User: The target is a baseplate assembly protein from Campylobacterales: MKTYQASLEESLKRILETPLGSRVMLPEFGSKLYLLIDRKLDESFKLDFYRYVAEAVEKWEKRIKIERVVLEEVLDSKISYTLYFTNNSSFNGVLNV

The starting design is an 82-residue minibinder: MSEIEKLLEEMREVFESRSSGYEKHYEKMIDFLESLSTKEFSDEMFSELVIMSVYIFPPGNEELYEQSEDSIKEELEKEEEQ

Co-folded model of the target and the binder:
């Protein structure tokens, strides 16, 4: 039997890595993070990154709430980031472009 | 402390004073947050502000808006009149 922790981590990966509109049966599922590919890394990028993550997680994963997001590294079409939740846990993610 | 907590409280008061949480405030909120992005916030403080704002006023209210259009319009009209 899988633990809740493993299920939560897989849920977050699926939500954040699935482009909106890419699931035929549920086109609203996923996130807009794919729109950040090839964007200039400026303050507008950061605003959109934070809000796209929050929009997706607030909508699809109700078991946790994000407190803040840290962009760790942007290198060679990879965006590494960490989500910190209000229950003091965290999630490390990577967005491949 | 303190500065981000003060900004979050001011922001919450602005949004709540409008007395409606489902009208087109999301785009106004995003515009307001964008205007703040040139302030000297740490990236972590700014992310906290943006994330809290989205959780308070999530997007995608079109379904609710269509279902309760008269009720939502009445609240919006009261807010604009005040």
């Amino acid at each position: 039997m899988k633990t809740y922790q493993a299920s939560l981590e897989e849920s977050l990966k699926r939500i954040l890595e699935t482009p909106l509109g890419s699931r035929v049966m549920l086109p609203e599922f996923g996130s807009k993070l794919y729109l950040l590919i090839d964007r200039k890394l400026d303050e507008s990028f950061k605003l959109d990154f934070y809000r796209y993550v929050a929009e997706a997680v607030e909508k699809w994963e109700k078991r946790i709430k994000i407190e803040r997001v840290v962009l760790e590294e942007v290198l060679d079409s990879k965006i590494s980031y960490t989500l910190y939740f209000t229950n003091n846990s965290s999630f490390n993610g990577v967005l491949n472009v | 402390m303190s500065e981000i907590e003060k900004l979050l409280e001011e922001m919450r008061e602005v949004f709540e004073s409008r007395s409606s949480g489902y009208e087109k405030h999301y785009e106004k909120m995003i515009d307001f947050l964008e205007s703040l992005s040139t302030k000297e916030f740490s990236d972590e403080m700014f992310s906290e502000l943006v994330i809290m704002s989205v959780y308070i006023f999530p997007p995608g209210n079109e379904e609710l808006y269509e279902q309760s259009e008269d009720s939502i319009k009445e609240e919006l009209e009261k807010e604009e009149e005040q």

Where do they meet?

Expert: The binder's third helix lies against the target's helix around Leu47, Tyr50 and Arg51, and against the neighboring stretch from Lys65 to Val70. All structures and binding outcomes here are computed, not measured.

User: Binder Tyr55 touches target Glu58 and Lys65 and hydrogen-bonds to the Ile66 backbone. How does tyrosine 55 to lysine rank against the starting design?

Expert: About level in predicted binding, so it is not kept. The pose shifts, but lysine preserves the backbone bond and the Glu58 contact, suggesting the ring is dispensable.

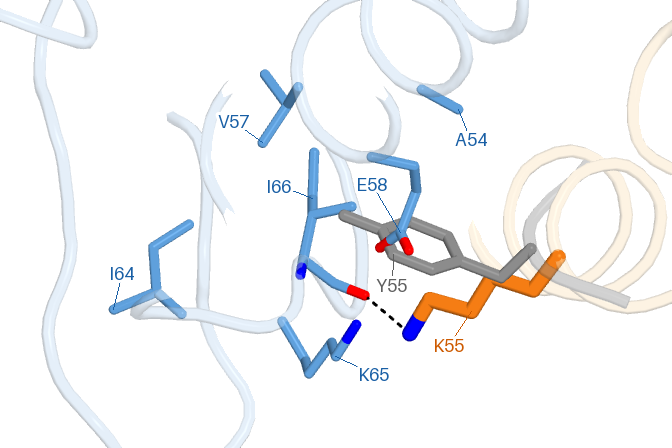
Tyrosine 55 to lysine near target Glu58, Lys65 and Ile66, with the old side chain gray, the new orange and target residues blue. Here and below, any dashes link polar atoms that lie close in one sampled model; a bond that most other predictions lack is treated as absent in the text.

User: Binder Glu10 has no steady contact, while Val50 rests on target Leu47, Tyr50 and Arg51. Is glutamate 10 to arginine with valine 50 to threonine a gain, a loss or neutral?

Expert: A large predicted loss, with no reliable binding arrangement. A hydroxyl may suit that greasy patch poorly, though either change could be responsible.

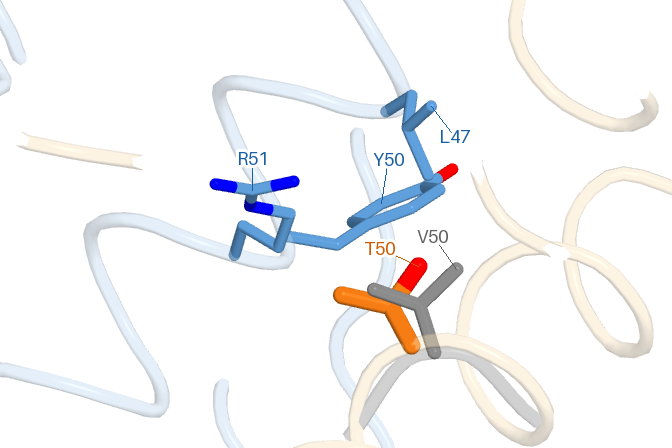
Valine 50 to threonine beside target Leu47, Tyr50 and Arg51.

User: Binder Ile51 contacts target Ala54, Ile66, Arg68 and Val69, and Val54 contacts target Arg51, Ala54 and Glu55. Does isoleucine 51 to phenylalanine with valine 54 to leucine improve affinity?

Expert: No, predicted affinity drops sharply, and the placement becomes uncertain. Both side chains grow, possibly crowding the interface.

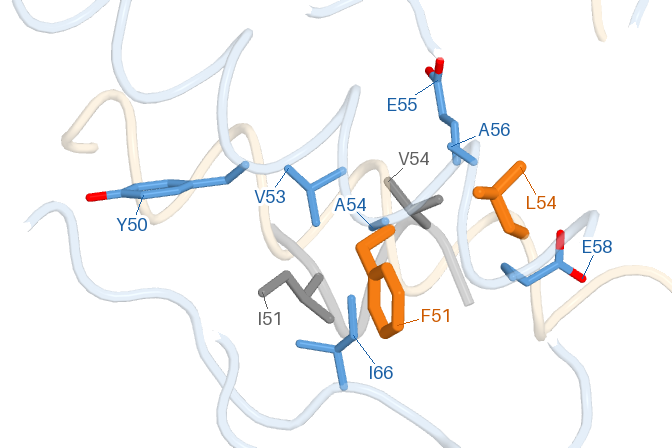
Isoleucine 51 to phenylalanine and valine 54 to leucine, overlaid on the earlier pose near target Ala54, Glu55 and Ile66.

User: Binder Phe15 has no steady contact, and Glu48, in the third helix, sits near the like-charged target Glu67. Rate phenylalanine 15 to lysine with glutamate 48 to arginine.

Expert: Beneficial, by prediction, and this becomes the running best. Arg48 lies against target Arg68, while Lys15 makes no steady contact. The pose shifts, and binder Glu10 forms a salt bridge with target Arg51. Relief of charge repulsion may help, but the changes arrive together.

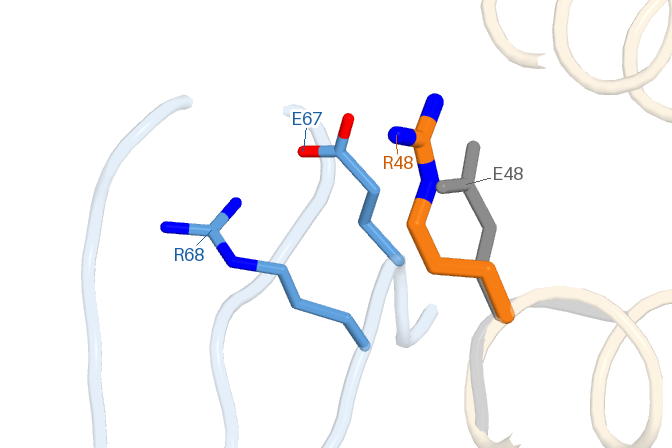
Glutamate 48 to arginine beside target Glu67 and Arg68.

User: With binder Arg48 now against target Arg68, does arginine 48 to tyrosine improve on the running best?

Expert: No, predicted binding declines steeply, with no dependable pose. A ring apparently cannot replace the flexible, positive side chain.

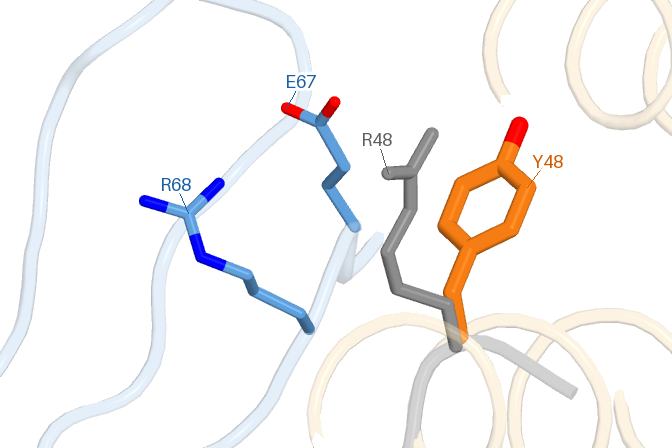
Arginine 48 to tyrosine beside target Glu67 and Arg68.

User: Near the binder's N-terminus, Ser2 grazes target Glu43, and Lys6 grazes Glu43, Ser44 and Leu47. Classify serine 2 to arginine with lysine 6 to histidine.

Expert: Strongly affinity-reducing in the prediction, leaving no convincing complex. Such light contacts do not explain the loss.

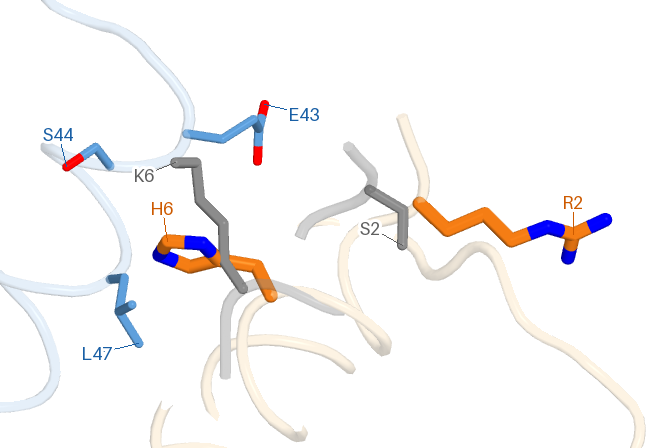
Serine 2 to arginine and lysine 6 to histidine near target Glu43, Ser44 and Leu47.

User: Binder Glu44 salt-bridges target Arg68 and touches Val70. Binder Ser47 touches target Tyr50 and hydrogen-bonds to the Val69 backbone. Where does glutamate 44 to aspartate with serine 47 to aspartate rank?

Expert: Far below the running best, with no trustworthy predicted pose. Asp44 may be too short for the bridge, or Asp47 may bury a charge against the target's strand.

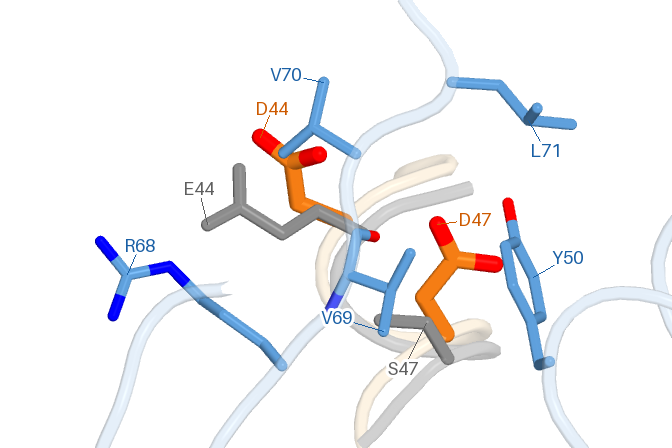
Glutamate 44 to aspartate and serine 47 to aspartate, overlaid on the earlier pose near target Tyr50, Arg68 and Val69.

User: Label arginine 48 to glutamate, which restores the original residue where the binder touches target Arg68.

Expert: A large predicted loss, and the docking becomes unreliable. Lys15 is still present, so it cannot deliver the earlier gain alone. Arg48 appears to matter, perhaps because it suits nearby target Glu67.

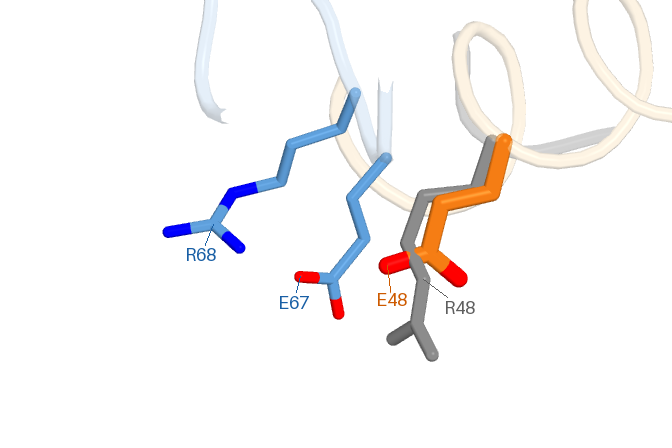
Arginine 48 to glutamate beside target Glu67 and Arg68.

User: Binder Tyr55 hydrogen-bonds to the backbone of target Ile66. Does tyrosine 55 to arginine improve affinity?

Expert: No, predicted affinity is steady, and tyrosine stays. Arginine keeps that bond and adds a salt bridge to target Glu58, while binder Pro58 loses contact there. As with lysine, the backbone bond may be what counts.

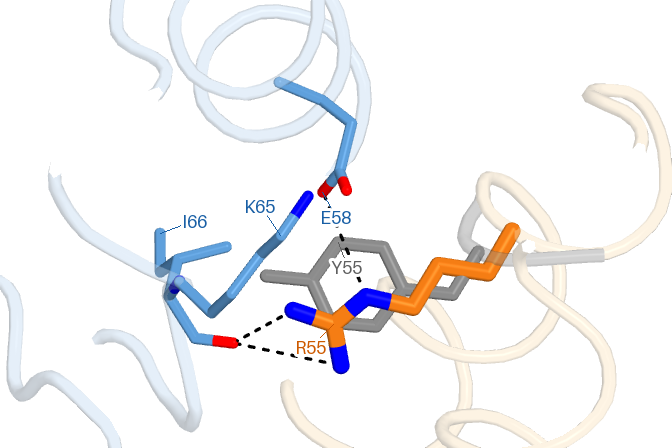
Tyrosine 55 to arginine near target Glu58, Lys65 and Ile66.

User: Binder Arg48 touches target Arg68, and Asn61, in a loop, hydrogen-bonds to target Glu58. Rate arginine 48 to leucine with asparagine 61 to aspartate.

Expert: Most likely very harmful, as no credible pose is predicted. Losing Arg48 could suffice, though Asp61 might also repel Glu58.

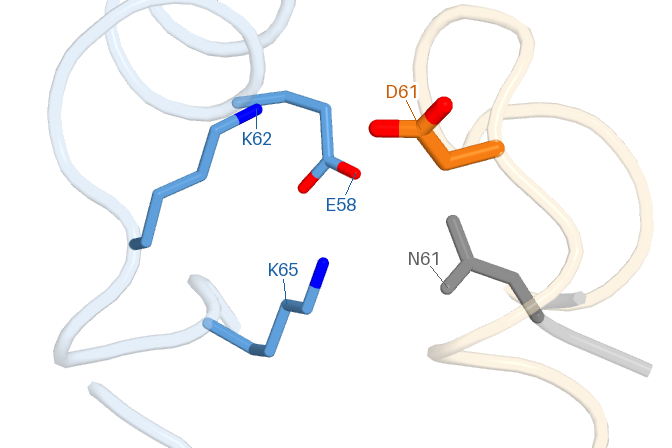
Asparagine 61 to aspartate, overlaid on the earlier pose near target Glu58, Lys62 and Lys65.

User: Binder Gly21 sits in a loop without steady target contact. Does glycine 21 to glutamate bind better?

Expert: No, predicted binding is on a par, and the change is dropped. Glutamate makes no steady contact either.

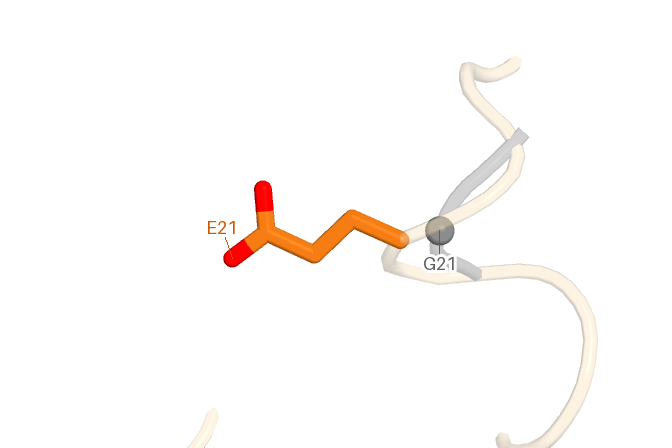
Glycine 21 to glutamate, with no target residue close enough to draw.

User: Binder Val50 rests on target Leu47, Tyr50 and Arg51, and Tyr55 bonds to the Ile66 backbone. Classify valine 50 to isoleucine with tyrosine 55 to lysine.

Expert: Predicted to be heavily affinity-reducing, without a settled pose. Lys55 is tolerated in the starting design, so suspicion falls on the bulkier Ile50, although the background now differs.

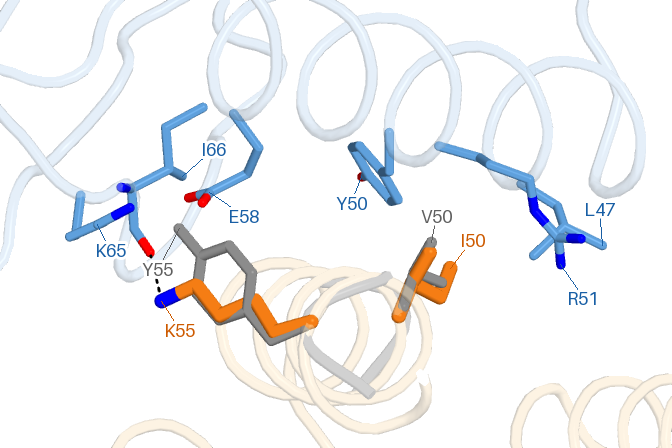
Valine 50 to isoleucine and tyrosine 55 to lysine near target Leu47, Tyr50, Glu58 and Ile66.

User: Binder Phe46 covers target Leu47 and Tyr50, and Arg48 meets target Arg68. How does phenylalanine 46 to valine with arginine 48 to leucine rank?

Expert: Far below the running best, with no believable placement predicted. Valine would cover less hydrophobic surface, but the loss of Arg48 obscures its effect.

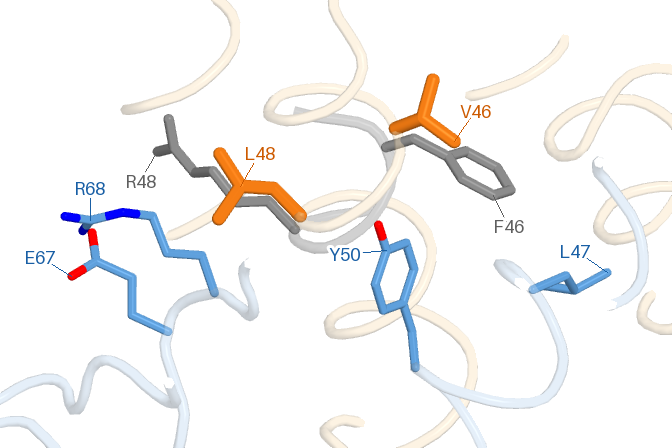
Phenylalanine 46 to valine and arginine 48 to leucine, overlaid on the earlier pose near target Leu47, Tyr50 and Arg68.

User: At that same contact with target Arg68, is arginine 48 to tryptophan a gain, a loss or neutral?

Expert: A large predicted loss, with the binder's position uncertain. Aromatic, aliphatic and acidic replacements all fare badly, suggesting that this spot needs arginine's charge or shape.

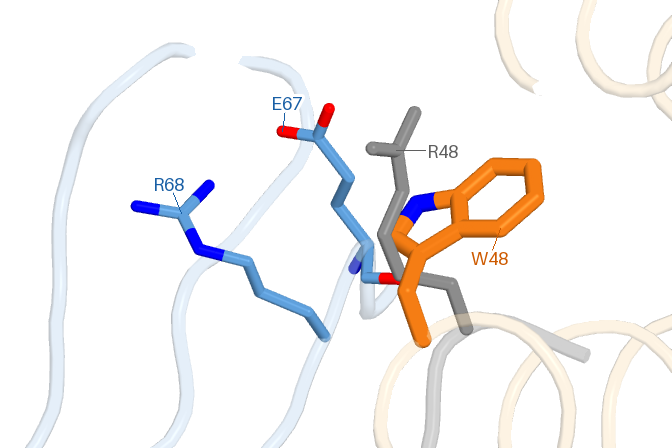
Arginine 48 to tryptophan beside target Glu67 and Arg68.

User: Binder Lys6 brushes target Glu43, Ser44 and Leu47, and Ile51 now contacts target Ile66 and Arg68. Does lysine 6 to isoleucine with isoleucine 51 to valine improve affinity?

Expert: Yes, predicted affinity improves, and both are carried forward. Ile6 settles against target Glu43 and Leu47, and Val51 against Ile66 and Glu67. Better cover of Leu47 or an easier fit at binder position 51 could explain it.

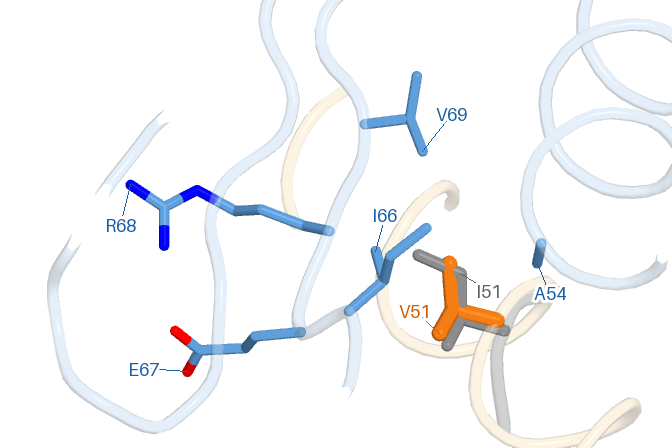
Isoleucine 51 to valine near target Ile66, Glu67 and Arg68.

User: Binder Glu3, in the first helix, presses against the like-charged target Glu43. Rate glutamate 3 to glycine.

Expert: Beneficial, by prediction, making a new running best. Gly3 only skims target Glu43 and Leu47, while binder Ile6 gains contact with target Ser44. Removing the repulsion probably lets this helix sit more snugly.

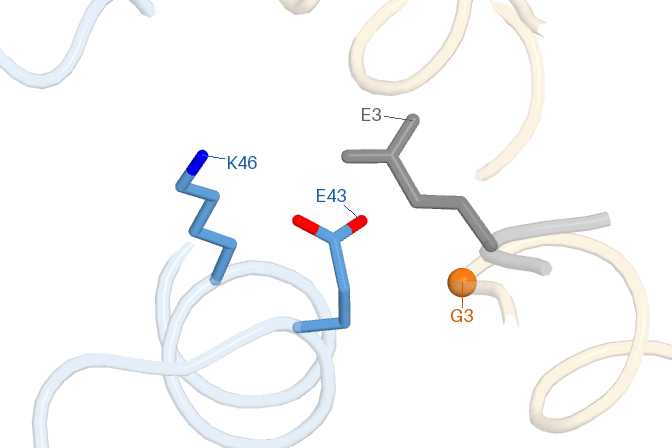
Glutamate 3 to glycine near target Glu43 and Lys46.

User: Binder Glu10 salt-bridges target Arg51 but lies near Asp48, and loop residue Ser20 has no steady contact. Does glutamate 10 to arginine with serine 20 to proline improve binding?

Expert: No, predicted binding is comparable, so neither is kept. Arg10 bridges to target Asp48, hydrogen-bonds to Ser44 and touches Leu47, but approaches the positive Arg39 and Arg51. Binder Ile6 loses target Ser44, and Pro20 makes no steady contact. The trade-offs seem to cancel.

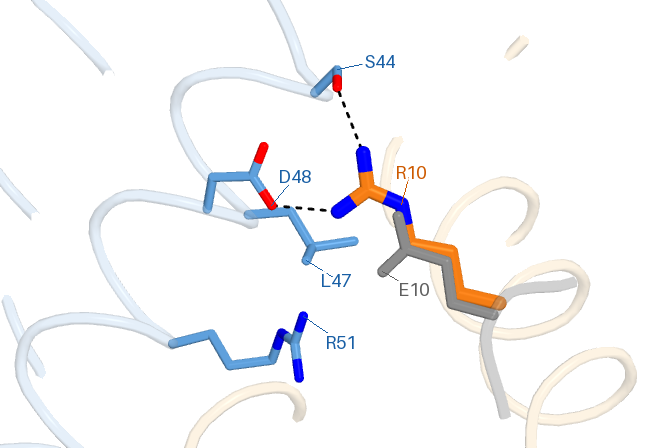
Glutamate 10 to arginine near target Ser44, Leu47, Asp48 and Arg51.

User: Binder Pro58, in a loop, just reaches target Glu58, and Gln67, in the fourth helix, has no steady contact. Classify proline 58 to serine with glutamine 67 to arginine.

Expert: Affinity-enhancing in the prediction, and both are kept. Ser58 hydrogen-bonds to target Glu58, and the backbone of binder Gly3 bonds to target Glu43. Arg67 has no steady partner, so serine is the likelier contributor, though it is not tested alone.

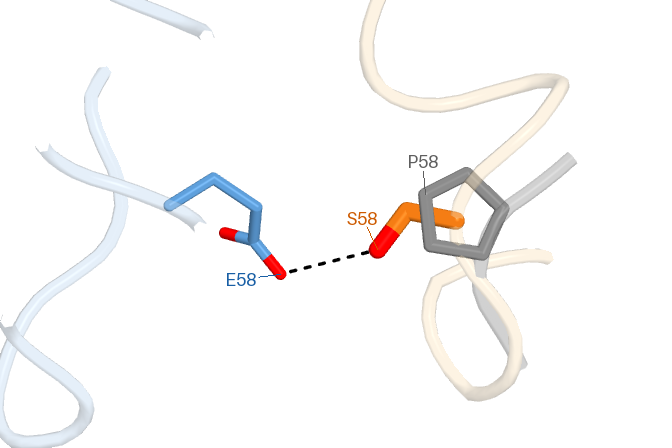
Proline 58 to serine beside target Glu58.

User: Which design is best overall?

Expert: That candidate, which is predicted to bind far better than the start, with a confidently modelled interface: MSGIEILLEEMREVKESRSSGYEKHYEKMIDFLESLSTKEFSDEMFSRLVVMSVYIFSPGNEELYERSEDSIKEELEKEEEQ

It carries Gly3, Ile6, Lys15, Arg48, Val51, Ser58 and Arg67.

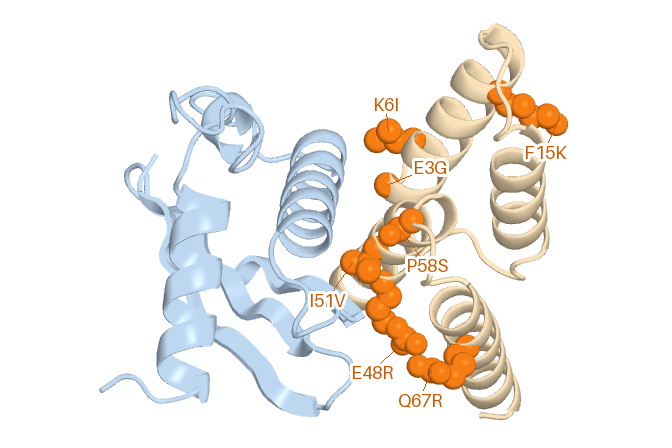
The final complex, with the target pale blue, the binder pale orange and the changed side chains as orange spheres.

User: What does this target want from a binder?

Expert: The predictions favor hydrophobic cover of target Leu47 and Tyr50, supplied by binder Phe46 and Val50, with Ile6 also on Leu47. Compact valines at binder positions 51 and 54 complete the core.

Along the target's strand, they favor binder Glu44 and Arg48 against target Arg68, and a small Ser47 bonding to the target's Val69 backbone. Binder position 55 accepts tyrosine, lysine or arginine, each bonding to the backbone of target Ile66. Neutral hydrogen-bond donors, binder Ser58 and Asn61, suit target Glu58.

They disfavor replacing binder Arg48 or putting an acid at binder position 3, beside target Glu43. Enlarging the core, making binder position 50 polar, and placing aspartate at 44, 47 or 61 also look risky, though that evidence comes from paired changes.